Reading a minibinder's interface with a Flavobacterium substrate-binding domain

The starting design is a 64-residue minibinder that rests a strand and a helix against its target, a substrate-binding domain-containing protein from Flavobacterium.

Target sequence: MPTNLTGTASIIKTLPKQDVYILDQTNNGLNDFPSVHQSFSKDIYAALQKGKLLLSKYKKMILIFPGDKEPLGMVDGFTKFCNDAAFENEIITGFEENTIHKGEVFIIPTDRHLVNVIEQAKRQDLIIGKDFGIISYNDTPLKKVVENGITTISTDFKVMGKTLAAMVLNSGKEQIENPSDLIIRNSL

Starting design: MSDDYYIITVRRKKKPGGSSDLPISKIRFPMNENMKEFLEEFVEILEENKDDDDDIKITIQPFS

A model of the two together, with the target as the first chain:
Amino acid sequence: MPTNLTGTASIIKTLPKQDVYILDQTNNGLNDFPSVHQSFSKDIYAALQKGKLLLSKYKKMILIFPGDKEPLGMVDGFTKFCNDAAFENEIITGFEENTIHKGEVFIIPTDRHLVNVIEQAKRQDLIIGKDFGIISYNDTPLKKVVENGITTISTDFKVMGKTLAAMVLNSGKEQIENPSDLIIRNSL
Amino acid sequence: MSDDYYIITVRRKKKPGGSSDLPISKIRFPMNENMKEFLEEFVEILEENKDDDDDIKITIQPFS
């Protein structure tokens, strides 16, 4: 689950730097702190590259980006991939009962919008992974079984814990990018 | 409804006769369902790798 830290940087700067490790998301205001963080732009680009053959059966890529809580790097990496791969693309700020058109693939950072898209697919009698595609964010055991499996872009939360523990034990002060992957299931 | 953040405080203490030492590590993270894998691995590694003369205590409390 990505978080936007823009507003919190000023509070964190009042703390002694050796006492604070930044986890998950960082920004320019936090670049002096040690961290284990996601590289959102590189991660989405690499994930979509890994899925490129599966994506080729679709004709339009749609990112649902609400804007206020999601990291802007998702937009940058998504747009770069679509331009490099010559995919028609669109970025929308939400999904309620929008119409799904065959050949679209939705990249959905939040579970709330994932539910809305799945419900709309049922109203339209669309087959996920065939008529249109879904890529969600952050892998969970539930994503393995819902709708015969949801493809995810996910940071490795277990490695994040291992890396941070090692940093704490060794008093490390690095800024470390956590690994990410595309976990392919039937929704793509 | 809350994007609550938590501070994990890791205190490391040398053998008796020492004060609570530096560094005290504070880790800010959002508490959500994805953080279970993070926390389990983080805590397990800290417990497995503490020195015999280290007294490591881990505290989790709300941020702010």

The binder's second strand pairs with the target's edge strand through backbone hydrogen bonds from binder K26 to target D19 and Y21. The binder's helix lays F38, F42, I45 and L46 along the target helix running from F157 to L169.

All structures and effects here are computed, by comparing predicted interfaces, and none is measured. Each variant mutates the current lead, at first the starting design, and is compared with it.

Q: What happens with N49S in the helix and F63Y in the last strand?

A: Predicted affinity is about the same, so the starting design stays. S49 still touches target L169, while the more polar Y63 only grazes target I11.

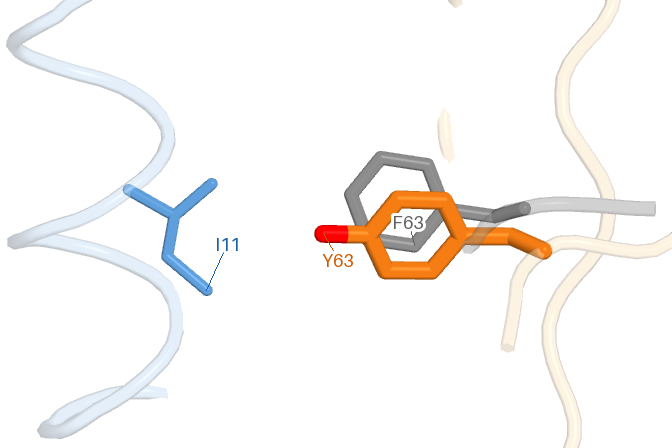
F63Y beside target I11, with the old side chain gray, the new one orange and target residues blue. Dashes in these pictures mark polar contacts in a single prediction; the description keeps to bonds found in a majority of the models.

Q: How do the helix mutations E37Q and E41L fare?

A: They are expected to reduce affinity. Binder E41 lies against target K158 and K162, and leucine cannot complement their positive charge. That is a possible cause, but the variant has no reliable pose to inspect.

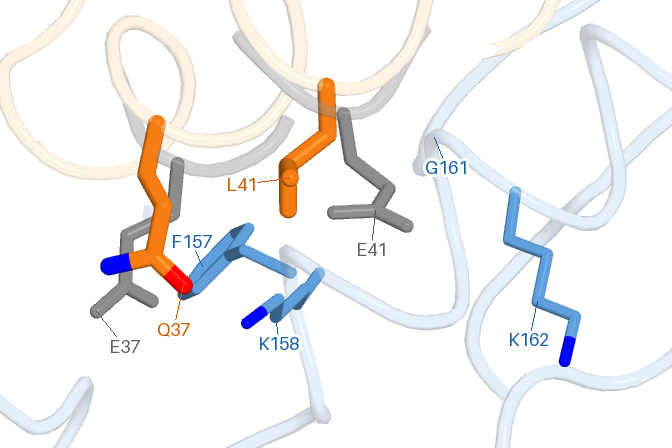
E41L and E37Q laid onto the earlier pose, with target F157, K158, G161 and K162.

Q: What about P23Y and K26V in the second strand?

A: Predicted affinity is higher, and this variant becomes the current lead. The pose shifts: Y23 takes over the backbone bonds to target D19 and Y21 and packs against target L15, while V26 meets target L23. Proline has no backbone NH to donate, so replacing it plausibly permits this new strand register, though either mutation may contribute.

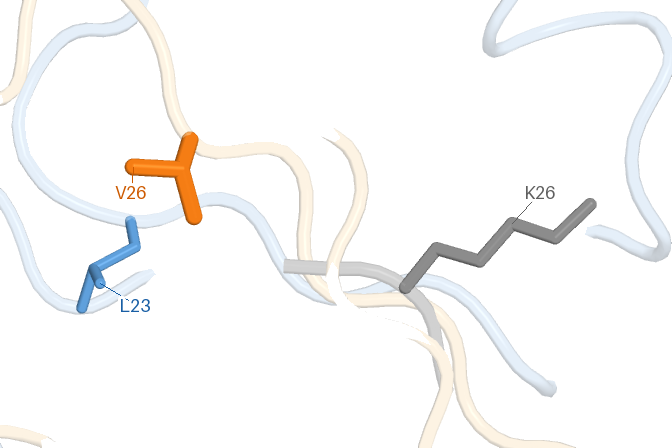
K26V near target L23, with the old binder laid onto the new pose.

Q: What do L22V and I27M do in the same strand?

A: The pair is expected to enhance affinity and is carried forward. V22 keeps the contact with target V168 and adds target Y21, while M27 stays on target L5. Binder F63 also settles against target I11. Valine's preference for strands may help, but its share cannot be separated from methionine's.

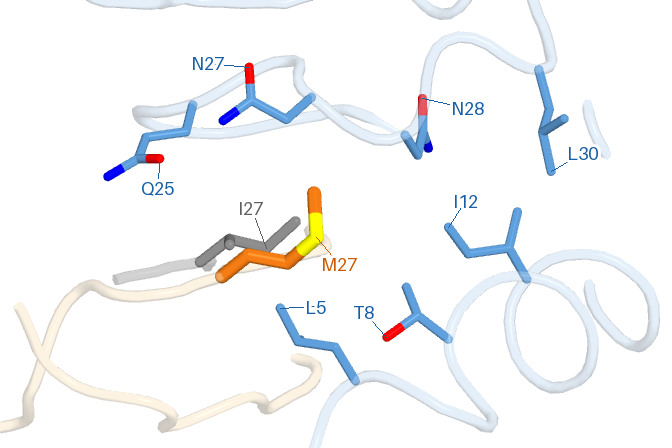
I27M with target residues including L5, T8 and I12.

Q: Where do S25F in the strand and E37V in the helix take the design?

A: Predicted affinity hardly moves, and the current lead stands. F25 reaches beyond target I12 to L15 and V20, and V37 touches target F157 and K158 as glutamate did. Binder V22 loses target V168, which may offset the added packing.

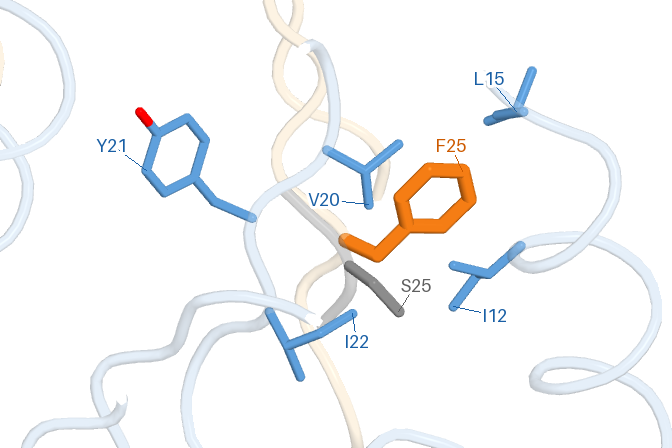
S25F with target I12, L15, V20, Y21 and I22.

Q: What follows from the loop mutations M1R, D4I and F29P?

A: Predicted affinity is far lower. None of the new residues holds a steady contact. Binder M1 had touched target E70 and P71, and binder F29 had covered target L23, D24 and F157. Losing that aromatic ring is a likely cost, though it is not tested alone.

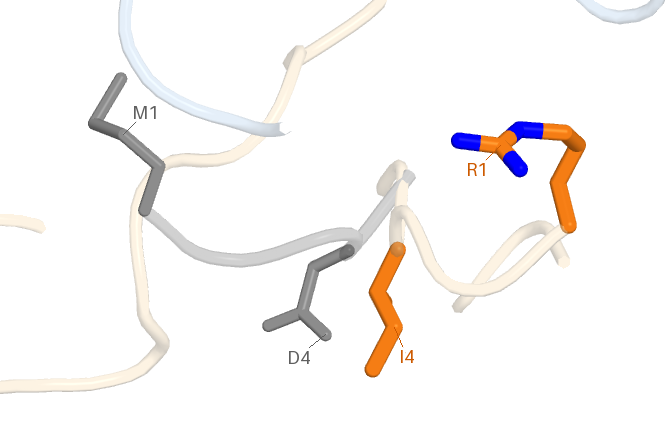
M1R and D4I, with the old binder laid onto the new pose and no target residue close enough to draw.

Q: How does the helix respond to E41D and L46V?

A: These mutations are expected to reduce affinity sharply. D41 forms a salt bridge with target K158 but leaves G161, and V46 keeps target A165 but no longer reaches L169. Both preserve the chemistry while shortening the side chain, which suggests that reach matters.

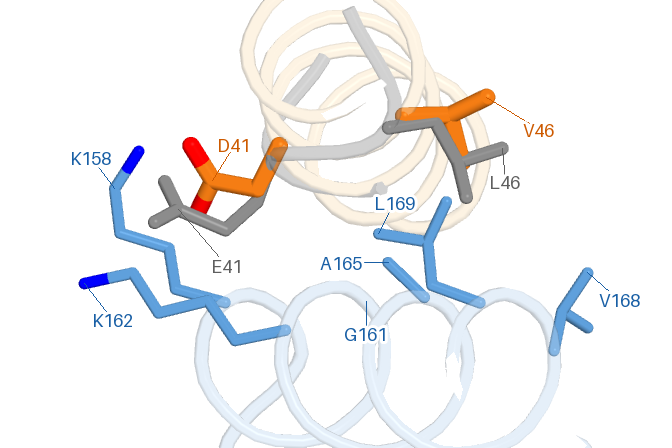
E41D and L46V along target K158, G161, K162, A165, V168 and L169.

Q: What comes of D3P near the N-terminus, K13S in the first strand and E37V?

A: Predicted affinity rises, making this the current lead. Neither P3 nor S13 has a steady target contact, and V37 retains target F157 and K158. Elsewhere, binder Y23 gains target V20 and binder I24 gains target L23. Since E37V also appeared in a neutral variant, the contacts do not reveal which mutation helps.

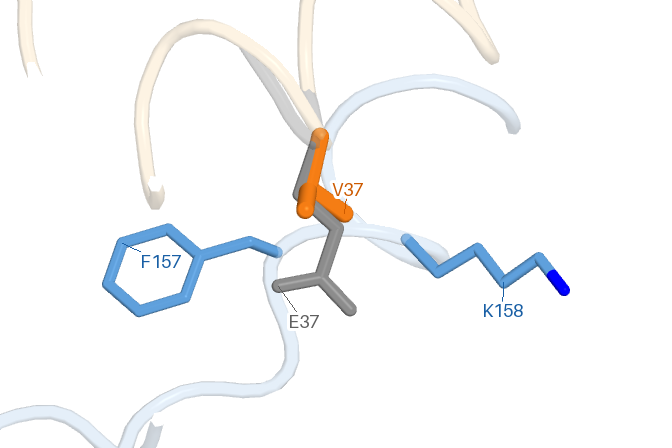
E37V beside target F157 and K158.

Q: What is the effect of S20R in the second strand with P30Y in the following loop?

A: A large drop in affinity is predicted. R20 only brushes target D19, and Y30 finds no steady partner. Binder F29 loses target D24, even as binder R28 gains a salt bridge with target E70. Proline may have been holding the loop in shape.

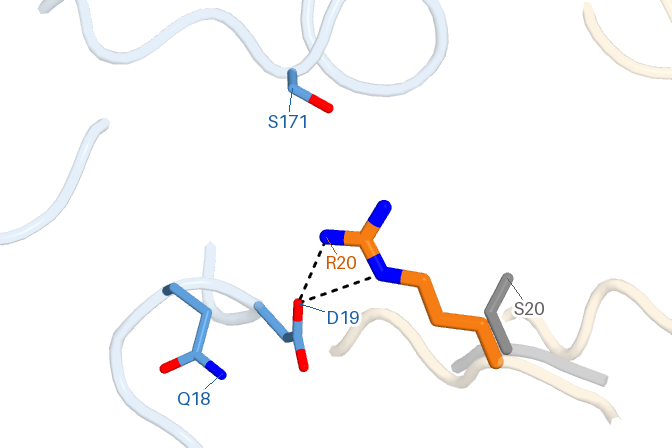
S20R near target Q18, D19 and S171.

Q: And I24H in the strand with F42R in the helix?

A: Predicted affinity is much lower, with no dependable pose. In the current lead, I24 packs against target L23 and L164, and F42 covers target G161, L164, A165 and V168. Polar or charged groups probably suit this shared hydrophobic surface poorly.

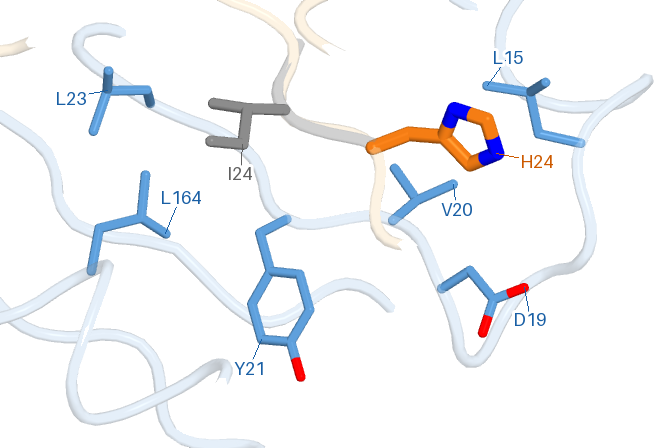
I24H with target residues including Y21, L23 and L164.

Q: What if S20R is paired with S25F?

A: Affinity is expected to stay about level, so neither is kept. R20 forms a salt bridge with target D19, and F25 again spans target I12, L15 and V20, but binder Y5 loses target T8 and I11. S20R is tolerated here, which casts suspicion on P30Y in their earlier pairing.

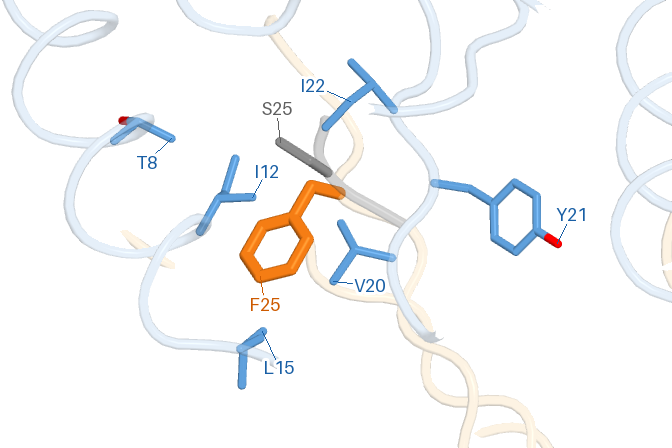
S25F among target T8, I12, L15, V20, Y21 and I22.

Q: How do D21R in the strand, P30Y and the C-terminal S64N turn out?

A: Predicted affinity falls steeply. R21 and Y30 barely meet the target, and N64 makes no steady contact. Binder F29, however, loses target L23, D24 and F157, again suggesting that P30 positions its neighbor.

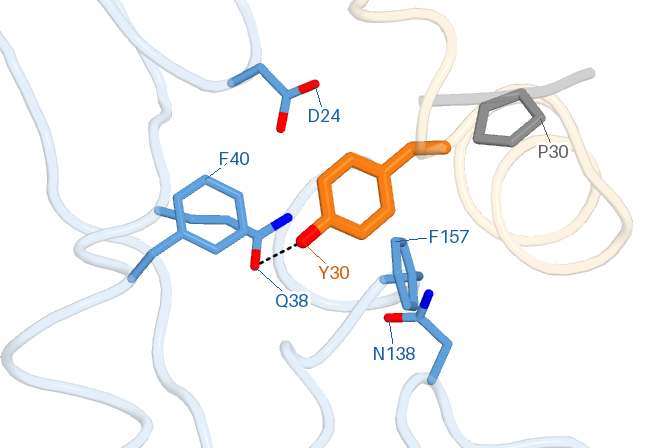
P30Y near target D24, N138 and F157, with the old binder laid onto the new pose.

Q: What do L46V and N49Y do at the end of the helix?

A: They are expected to reduce affinity greatly. V46 touches target A165 instead of L169, and Y49 only skims L169, which both original residues packed against. Both L46V variants lose this leucine contact and fare badly, although each carries another mutation.

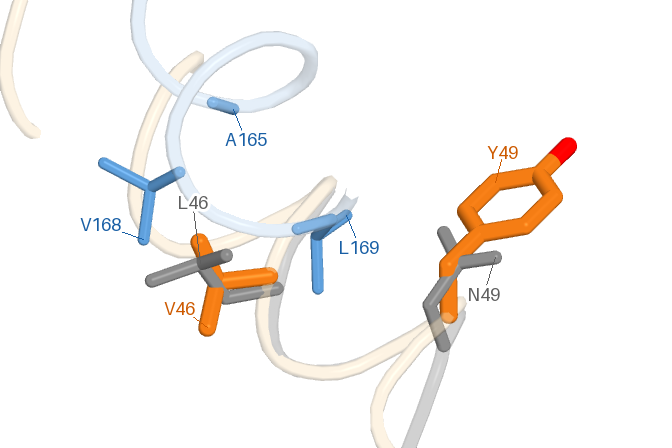
L46V and N49Y facing target A165, V168 and L169.

Q: What about F29Y in the loop, V37A in the helix and F63V in the last strand?

A: Predicted affinity is far lower. Y29 hydrogen-bonds to target D24 and Q38 but leaves L23, as does binder I24. The smaller A37 scarcely reaches target F157 and K158, while V63 keeps target I11. The new polar bonds apparently fail to repay the lost packing.

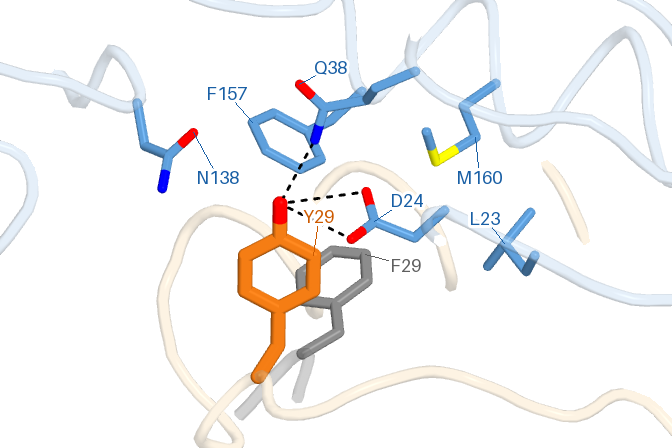
F29Y with target L23, D24, Q38 and F157.

Q: How does P30Y fare alongside the loop mutation D4T?

A: The pair is expected to reduce affinity. T4 loses the salt bridge that D4 makes with target K69. Y30 now packs against target D24 and F157, but binder F29 loses both, along with target L23. The tyrosine seems to displace its neighbor without fully replacing it.

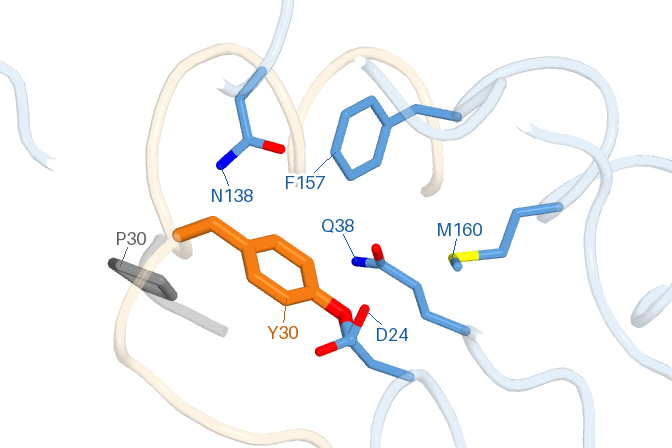
P30Y with target D24, Q38, N138, F157 and M160.

Q: What results from S25F with R28L in the loop and N34H in the helix?

A: Predicted affinity is lower. F25 contacts target I12 as serine did, and H34 keeps the bond to the target D139 backbone while adding N138 and T140. L28 retains target Q25 but loses K69 and the hydrogen bond to the D68 backbone, which a leucine side chain cannot make. That loss may explain the decline.

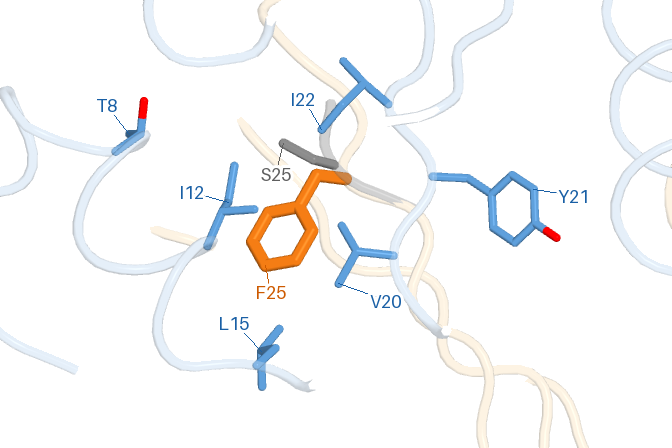
S25F beside target T8, I12, L15, V20, Y21 and I22.

Q: What happens with D21K and I24L in the strand, together with R28L?

A: Much lower affinity is predicted. The pose shifts, and L24 bonds to the target D19 backbone instead of packing against L23 and L164. K21 and L28 have no steady contacts, and binder V22 loses target Y21 and V168. The strand appears to slip out of register, though no single mutation can be blamed.

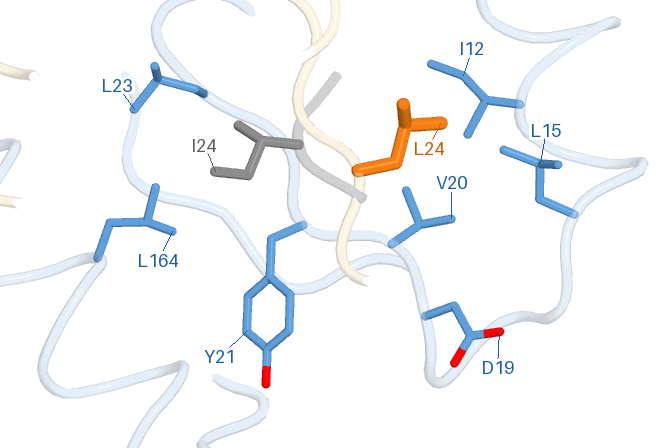
I24L with target residues including D19, Y21, L23 and L164.

The best design overall carries P23Y, K26V, L22V, I27M, D3P, K13S and E37V, and its predicted affinity is far higher than that of the starting design.

Final design: MSPDYYIITVRRSKKPGGSSDVYISVMRFPMNENMKVFLEEFVEILEENKDDDDDIKITIQPFS

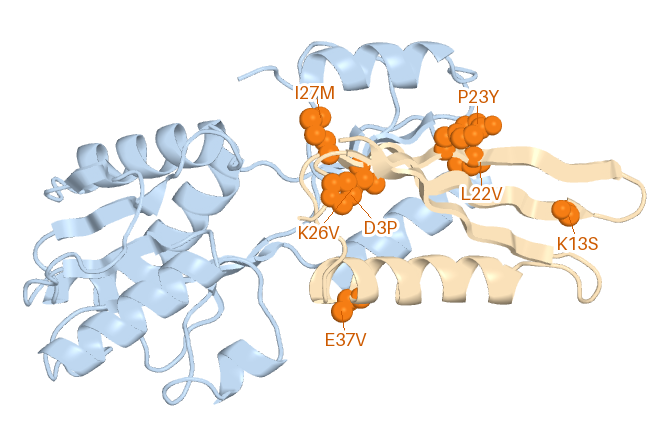
The final complex, with the target pale blue, the binder pale orange and side chains that differ from the start as orange spheres.

Against this target, the predictions favor a binder strand whose positions 23 and 25 pair with the backbone of target D19, Y21 and L23, supported by hydrophobic V22, I24, V26 and M27 and an aromatic Y23. Extra bulk at binder position 25 brings no evident gain. In the binder's loop, they favor R28 reaching the target D68 backbone, F29 covering target L23 and F157, and P30 beside it.

On the binder's helix, they favor aromatic F38 and F42 over target G161 and L164, a leucine at 46 long enough to reach target L169, and glutamate at 41 between target K158 and K162. Judging from mutations made in combination, they disfavor shortening positions 41 and 46, putting polar groups on the hydrophobic patch, and any change that pulls binder F29 or I24 away from target L23.